# Designing a minibinder against a Yersiniaceae carrier domain

The target is a carrier domain-containing protein from Yersiniaceae.

Target sequence: MALLSLDALTEIIRHYFISSDKSLPEAFNVDTDLFSSGLLDSLNTVEFVIYLEETLNKEIHIGDFSISAIKNINSVYDSYILEQAEG

Starting minibinder: SNIYANMTTEELREAMQKAVREGVAALAQVVKEAKEKKIPPDVLFLKEILVIWSYFHQVQRIGREGGNRALYEEIREEMKRKFRAVEDEAAANN

Predicted starting complex, target first:
């Protein structure tokens, strides 16, 4: 089973924020904190999670959701790409 | 069973708009209670996410089960604007 690469995930998420009319921080990378950078607030976090579910073809249960799982792109990768490979 | 499968577009819209109204009221209540009870900002942030998420999922489900993705997308934008208004009003009153 082929895994989505970290580089591919990064481009998917970069494109998502650009398409949402967000200005990316100058040094936007896999460690950029999506909350403290101002990219995510309470409302658009929900939109982002729904986008991730659709894009990754993965169900994220509201009872299992953790803000730390989407703190940055590395966390998204670890939580929703690598976790799938371990199943 | 899928109660939305036989609904007209007008019936689906009313079902979705009811969920929007309920979600707006729920979010406004969360914000009001947080101010009154001095709920910590990180706890409030999570509570807001959970309310917003549950109502987005409800509207999304109605659109999926009713077979009307275009209506879901229209109502989702309406719901986004209304939730944003609740958040903006709360910030202005602090």
């Amino acid at each position: 089973m082929a895994l989505l690469s970290l580089d591919a995930l990064t481009e998917i998420i970069r494109h998502y924020f650009i398409s949402s009319d967000k200005s990316l921080p100058e040094a936007f990378n896999v460690d950029t904190d999506l909350f403290s950078s101002g990219l995510l607030d309470s409302l658009n976090t929900v939109e982002f999670v729904i986008y991730l579910e659709e894009t990754l073809n993965k169900e994220i249960h509201i009872g299992d959701f953790s803000i730390s799982a989407i703190k940055n792109i590395n966390s998204v990768y670890d939580s929703y790409i690598l976790e799938q490979a371990e199943g | 069973s899928n109660i939305y499968a036989n609904m007209t577009t007008e019936e689906l819209r009313e079902a979705m708009q009811k969920a929007v109204r309920e979600g707006v009221a729920a979010l406004a209540q969360v914000v009001k209670e947080a101010k009154e009870k001095k709920i910590p900002p990180d706890v409030l942030f999570l509570k807001e996410i959970l309310v917003i998420w549950s109502y987005f999922h409800q509207v999304q489900r109605i659109g999926r089960e009713g077979g009307n993705r275009a209506l879901y997308e229209e109502i989702r934008e309406e719901m986004k604007r209304k939730f944003r208004a609740v958040e903006d009003e709360a910030a202005a009153n602090n």

All the structures and binding outcomes that follow are computed predictions, not measurements.

## Helix 2 and the hydrophobic face

The first design carries F45M, and predicted binding improves. In the starting binder, Phe45 of helix 2 lies against the target's Phe35, Asp41, Ser42 and Ile67. Methionine keeps only the hydrophobic partners, Phe35 and Ile67, while the neighboring binder residue Leu46 gains contact with target Phe65. A flexible chain may let this end of the helix settle better than a rigid ring does. This design becomes the template on which the next mutation is made.

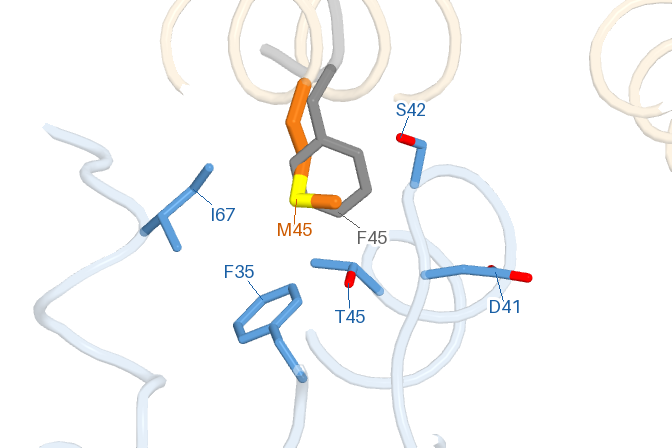
F45M beside target Phe35, Asp41, Ser42 and Ile67, with the old side chain in gray, the new one in orange and target residues in blue. In every panel, a dashed line is a polar contact in that particular model; the text follows the consensus of the predictions, so the two can differ.

When W53L is modeled, the complex is stabilized. The binder's Trp53 spreads over target Val46, Val49, Ile60, Ile62 and Phe65; leucine gives up Ile60 and Phe65 but reaches Ile50. Binder Met45 loses target Ile67, and binder Phe56 loses Leu43. In exchange, the binder's His57 hydrogen-bonds to target Glu53 and its Arg69 pairs with Glu54, so the smaller side chain probably lets these polar groups approach. W53L joins the template.

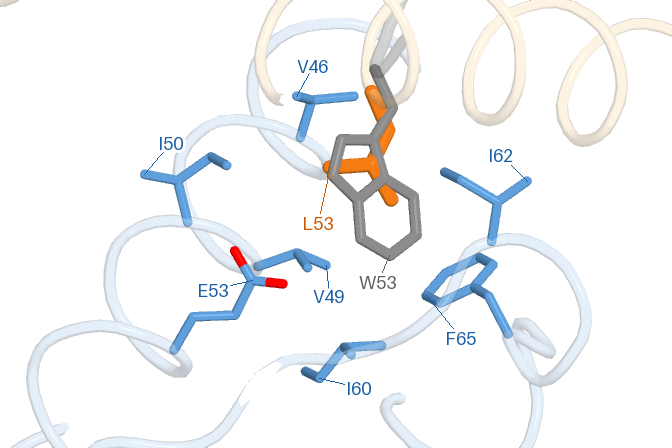
W53L among target Val46, Val49, Ile50, Ile60, Ile62 and Phe65.

Next comes L46I/E48S, which appears in the model to impair binding. Binder Ile46 keeps target Ile67 but misses Phe65, and Ser48 only grazes target Ser42, to which Glu48 donates no hydrogen but offers an acceptor for a hydrogen bond. The binder's Arg69 and Arg84 also lose their salt bridges to target Glu54 and Asp41. Either mutation could be responsible, and neither is kept.

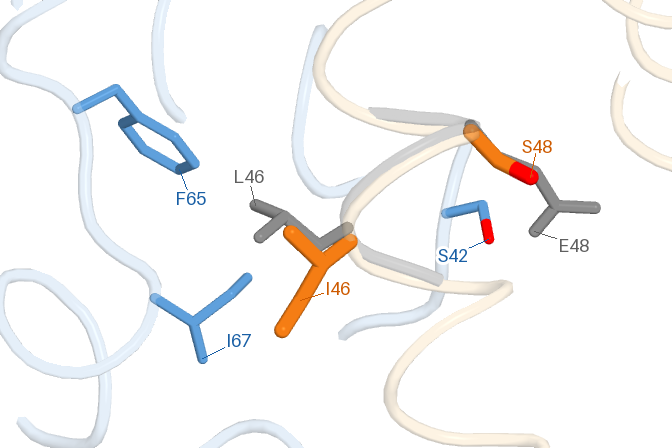
L46I/E48S with target Ser42, Phe65 and Ile67.

## Helix 1

Q17R leaves the binder's predicted hold on the target about as it is in the template. Neither glutamine nor arginine makes a lasting target contact from this helix 1 position, so the added charge has no evident partner. The template keeps Gln17.

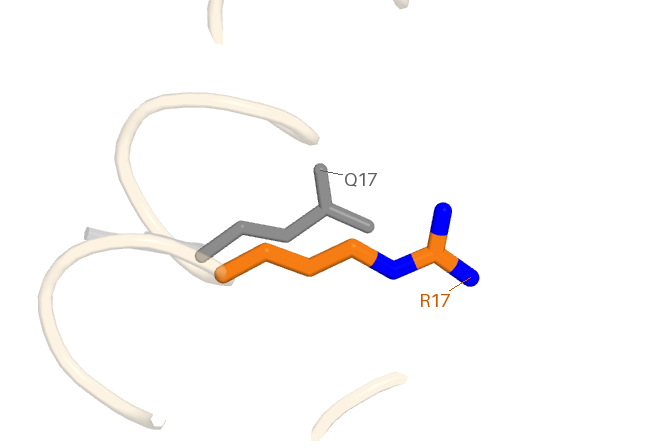
Q17R, with no target residue near enough to draw.

## Where helices 2 and 3 meet the target

With F56M, the binder is expected to bind much as before. Methionine covers the same target residues as Phe56, Val46 and Ile50, which suggests that an aromatic ring is not essential here. A salt bridge from binder Arg76 to target Glu54 disappears at no apparent cost. The template is unchanged.

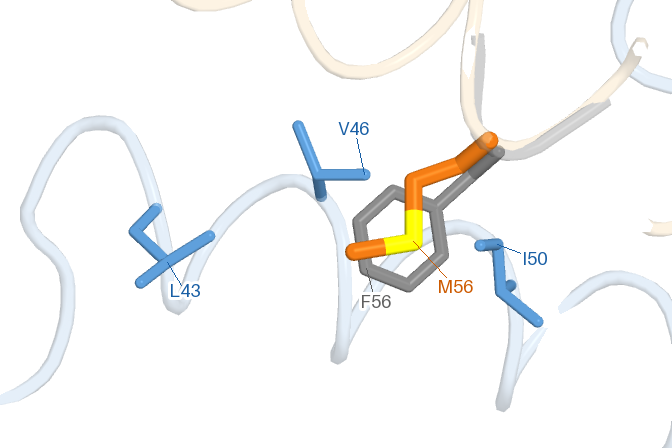
F56M near target Leu43, Val46 and Ile50.

For H57M/R69H, predicted affinity is severely compromised. Binder Met57 cannot replace the histidine's hydrogen bond to target Glu53 and merely brushes Ile50, Ile60 and Ile62. On helix 3, His69 is shorter than arginine and mostly neutral, and the salt bridge to target Glu54 goes. Losing both links to this acidic patch is a plausible cause, though their shares cannot be separated. The pair is dropped.

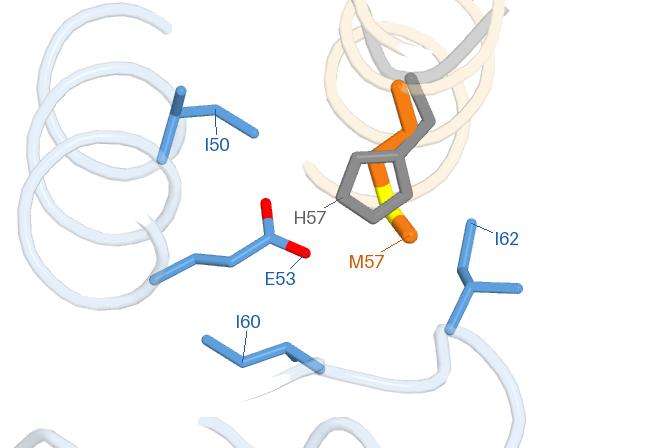
H57M with target Ile50, Glu53, Ile60 and Ile62.

Under F83M, predicted binding is essentially preserved. Phenylalanine and methionine both rest on target Leu43 from the binder's helix 3, so either kind of nonpolar surface seems adequate. Phe83 stays in the template.

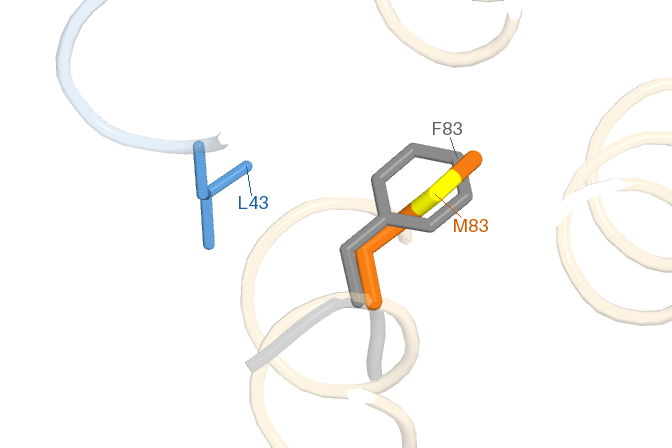
F83M against target Leu43.

Modeling I49L/F83N gives a strongly destabilized complex. The binder's Ile49 sits among target Ser42, Thr45, Phe65 and Ile67, and leucine, which branches farther from the backbone, retains only Thr45 and Ile67. Binder Asn83 still meets target Leu43, but now presents a polar amide to it. Binder Ile52 loses Leu43 as Glu87 gains it, and the Arg69 bridge to target Glu54 breaks. Both mutations are plausible culprits, and neither goes forward.

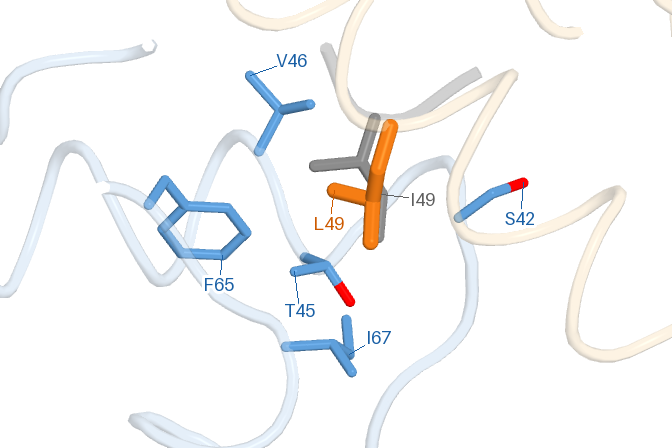
I49L among target Ser42, Thr45, Val46, Phe65 and Ile67.

I49Y on its own appears to impair modeled binding severely. The tyrosine finds target Thr45, Val46, Phe65 and Ile67, so it is not short of partners. Farther along, however, binder Leu53 loses target Val49, His57 no longer rests against Glu53, and Arg69 parts from Glu54. I read this as a ring too bulky for the site, shifting the binder. Ile49 is retained.

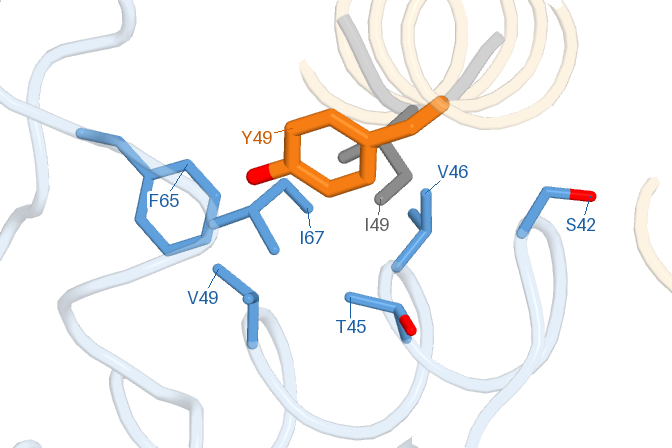
I49Y with target Ser42, Thr45, Val46, Val49, Phe65 and Ile67.

I52M/E87L tightens the binder's predicted hold relative to the template. Binder Met52 keeps the isoleucine's contacts with target Leu43 and Val46 and extends to Ser42, while Met45 regains target Ile67. Leu87 only skims target Ser42 and Leu43, but it removes a negative charge facing an acidic protein. Better packing and less repulsion could each contribute, and both mutations enter the template.

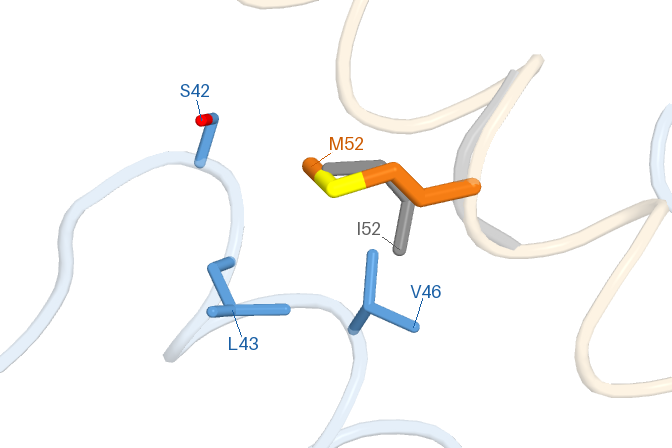
I52M beside target Ser42, Leu43 and Val46.

## The acidic patch at target Glu53 and Glu54

With H57K/R76L, the model suggests the binder binds about as avidly as before. Binder Lys57 replaces the histidine's hydrogen bond with a salt bridge to target Glu53, hydrogen-bonds to the backbone of Ile60 and leans on Ile62. Leu76 forfeits the arginine's bridge to target Glu54. A gain could be canceling a loss, or both mutations could be neutral. The template stays as it is.

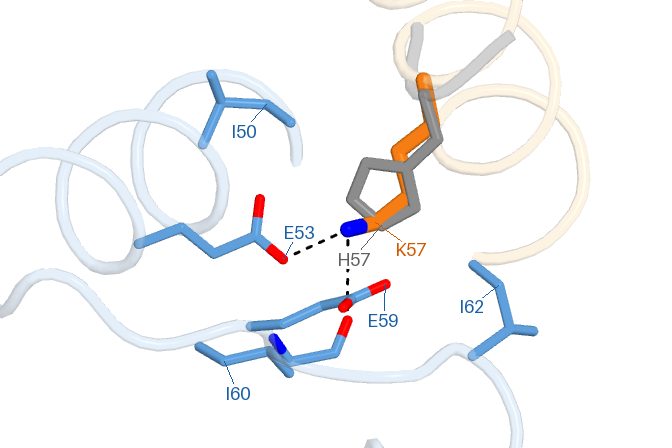
H57K near target Glu53, Ile60 and Ile62.

For R76A, predicted affinity is practically unaltered. Alanine removes the same salt bridge to target Glu54 and puts nothing in its place, so that bridge seems dispensable, perhaps because binder Arg69 also serves this glutamate. It follows that the lysine in the previous design probably had little loss to offset. Arg76 remains.

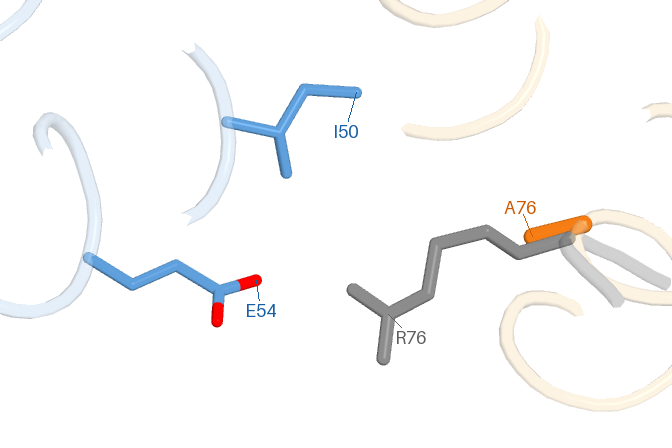
R76A with target Ile50 and Glu54.

## Along the length of helix 2

Under I49H/M52T, predicted binding is badly impaired. In the template, binder Ile49 and Met52 together cover target Ser42, Leu43, Thr45, Val46, Phe65 and Ile67. The mutant cannot be placed on the target with confidence, so there are no new contacts to interpret. Putting polar side chains on this largely greasy surface is a likely cause, but that is an inference from chemistry alone. The pair is discarded.

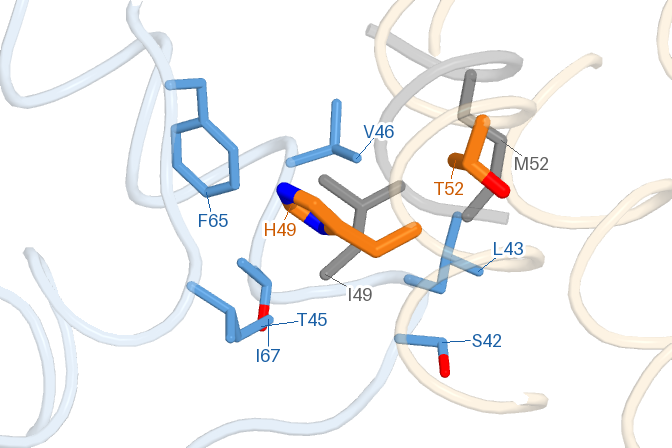
I49H/M52T with target Ser42, Leu43, Thr45, Val46, Phe65 and Ile67.

When L53V/H57R is modeled, the complex is greatly destabilized. The shorter Val53 of the binder holds target Val46 and Ile62 but falls short of Val49 and Ile50. Binder Arg57 engages target Glu53, the Ile60 backbone and Ile62, just as lysine does in the tolerated H57K/R76L design. That points toward an underfilled site at position 53, although valine is not tested alone and arginine's bulk may matter too. Neither is adopted.

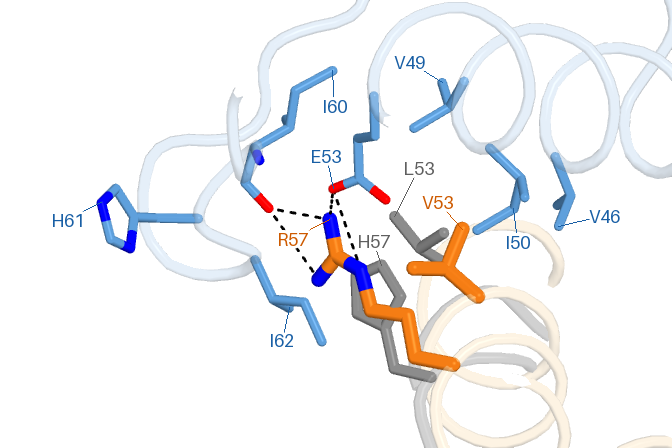
L53V/H57R among target Val46, Val49, Ile50, Glu53, Ile60 and Ile62.

The next design, M45Y/L87W, appears to weaken modeled binding sharply. Where binder Met45 reaches target Phe35, Ser42 and Ile67, tyrosine touches only Phe35. Binder Trp87 settles against target Leu43, but Ile49 loses target Ile67 and Arg84 loses its bridge to Asp41. One or both of the large rings may be propping open this end of the interface. The template keeps Met45 and Leu87.

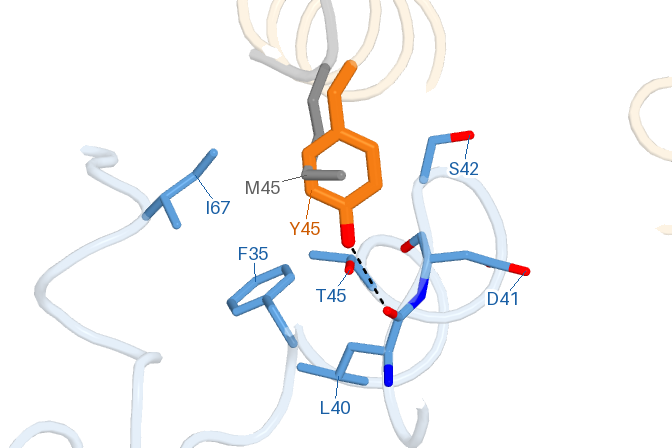
M45Y near target Phe35, Asp41, Ser42 and Ile67.

F56M, tried again now that the template has Met52 and Leu87, leaves the predicted hold much as it was. This time methionine keeps target Ile50 but loses Val46. Binder residues 49, 52 and 53 also cover that valine, which may be why the loss goes unnoticed. Phe56 stays.

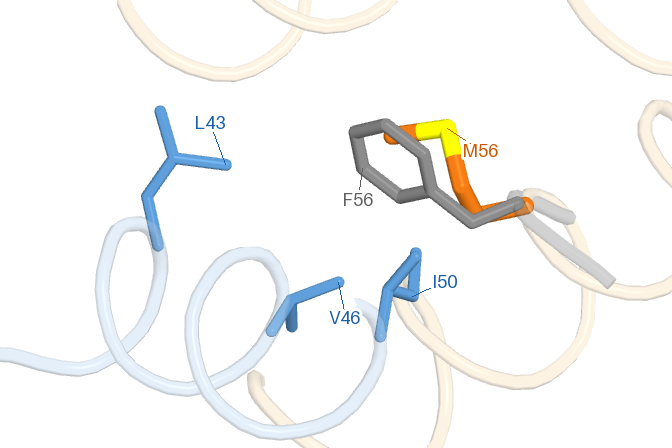
F56M in the later template, with target Leu43, Val46 and Ile50.

With L50S, the binder is expected to bind less avidly. Its Leu50 lies against target Phe65, whereas serine loses that ring and makes only a glancing contact with Ile62. A small hydroxyl side chain presumably leaves this hydrophobic target loop poorly covered. The template keeps leucine.

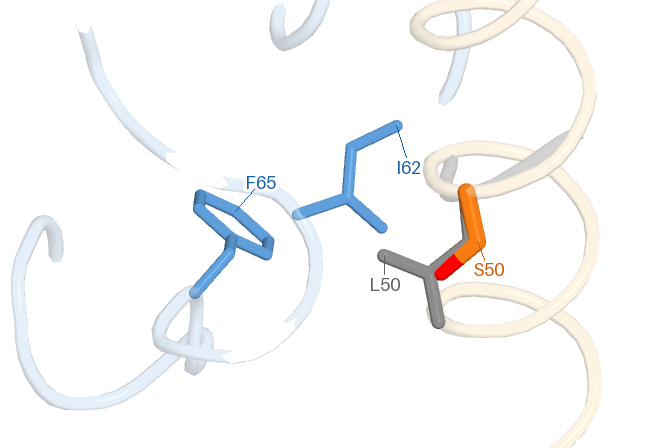
L50S beside target Ile62 and Phe65.

## The periphery

For Q60E, predicted affinity is about the same. Binder Gln60 is at the limit of contact with target Glu54, and glutamate makes no steady contact at all. The salt bridge from binder Lys80 to target Glu47 is also lost, apparently at little cost. The mutation is not carried forward.

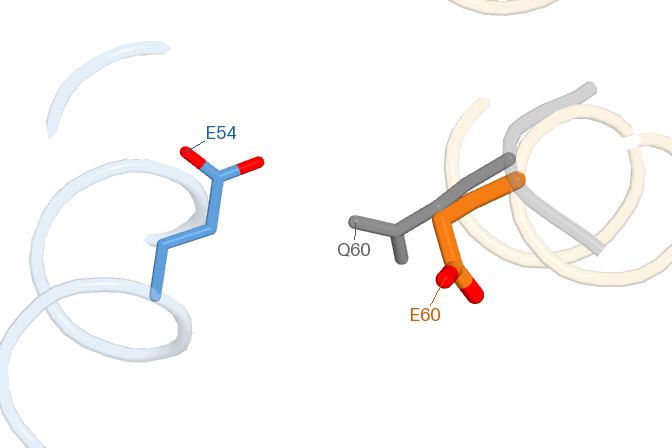
Q60E near target Glu54.

Predicted binding under K38G is likewise preserved. Position 38 lies in a binder loop, and neither lysine nor glycine engages the target. Binder Met45 slips off target Ile67, a shift that the local contacts do not explain. The template keeps Lys38.

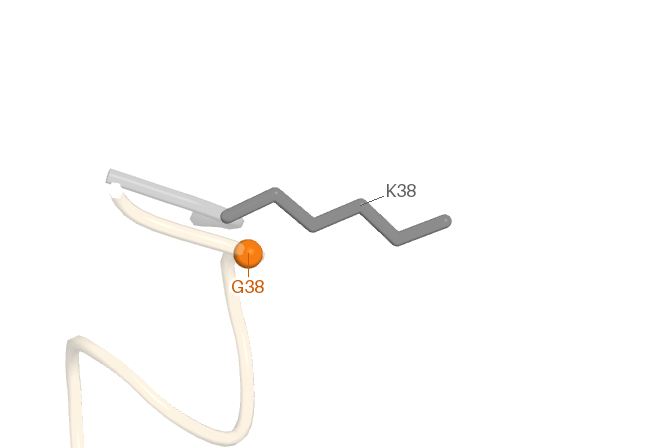
K38G, with no target residue close enough to show.

## The complex as a whole

The best design overall is F45M/W53L/I52M/E87L. It is predicted to bind far better than the starting minibinder, and its interface is modeled with confidence.

Final sequence: SNIYANMTTEELREAMQKAVREGVAALAQVVKEAKEKKIPPDVLMLKEILVMLSYFHQVQRIGREGGNRALYEEIREEMKRKFRAVLDEAAANN

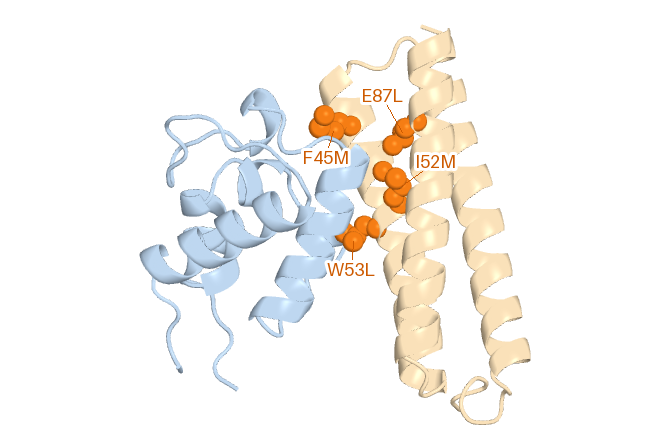
The final complex, with the target in pale blue, the binder in pale orange and the side chains that differ from the start as orange spheres.

## What this target wants

The predictions favor a row of medium-sized, nonaromatic hydrophobic side chains along the binder's helix 2. Met45 covers target Phe35 and Ile67, Leu46 and Leu50 cover Phe65, and Ile49 fits between Thr45, Val46, Phe65 and Ile67. Binder Met52 spans target Ser42, Leu43 and Val46, while Leu53 fills the space between Val46, Val49, Ile50 and Ile62. Binder positions 56 and 83 accept phenylalanine or methionine, and leucine at 87 is favored in combination with Met52.

Around this core, the predictions favor polar partners for the target's polar and acidic groups: histidine or lysine at binder position 57 for Glu53, Arg69 for Glu54, Arg84 for Asp41 and Glu48 for Ser42. The evidence for these comes from paired mutations, so their individual worth is uncertain. The bridges from binder Arg76 and Lys80 look expendable, and positions 17, 38 and 60 tolerate the changes tried.

The clearest things to avoid, according to the models, are the large rings tried at binder positions 45, 49 and 53, and a small polar residue at 50. The paired designs also argue against shortening Leu53, making positions 49 and 52 polar, or giving up the links to target Glu53 and Glu54 together.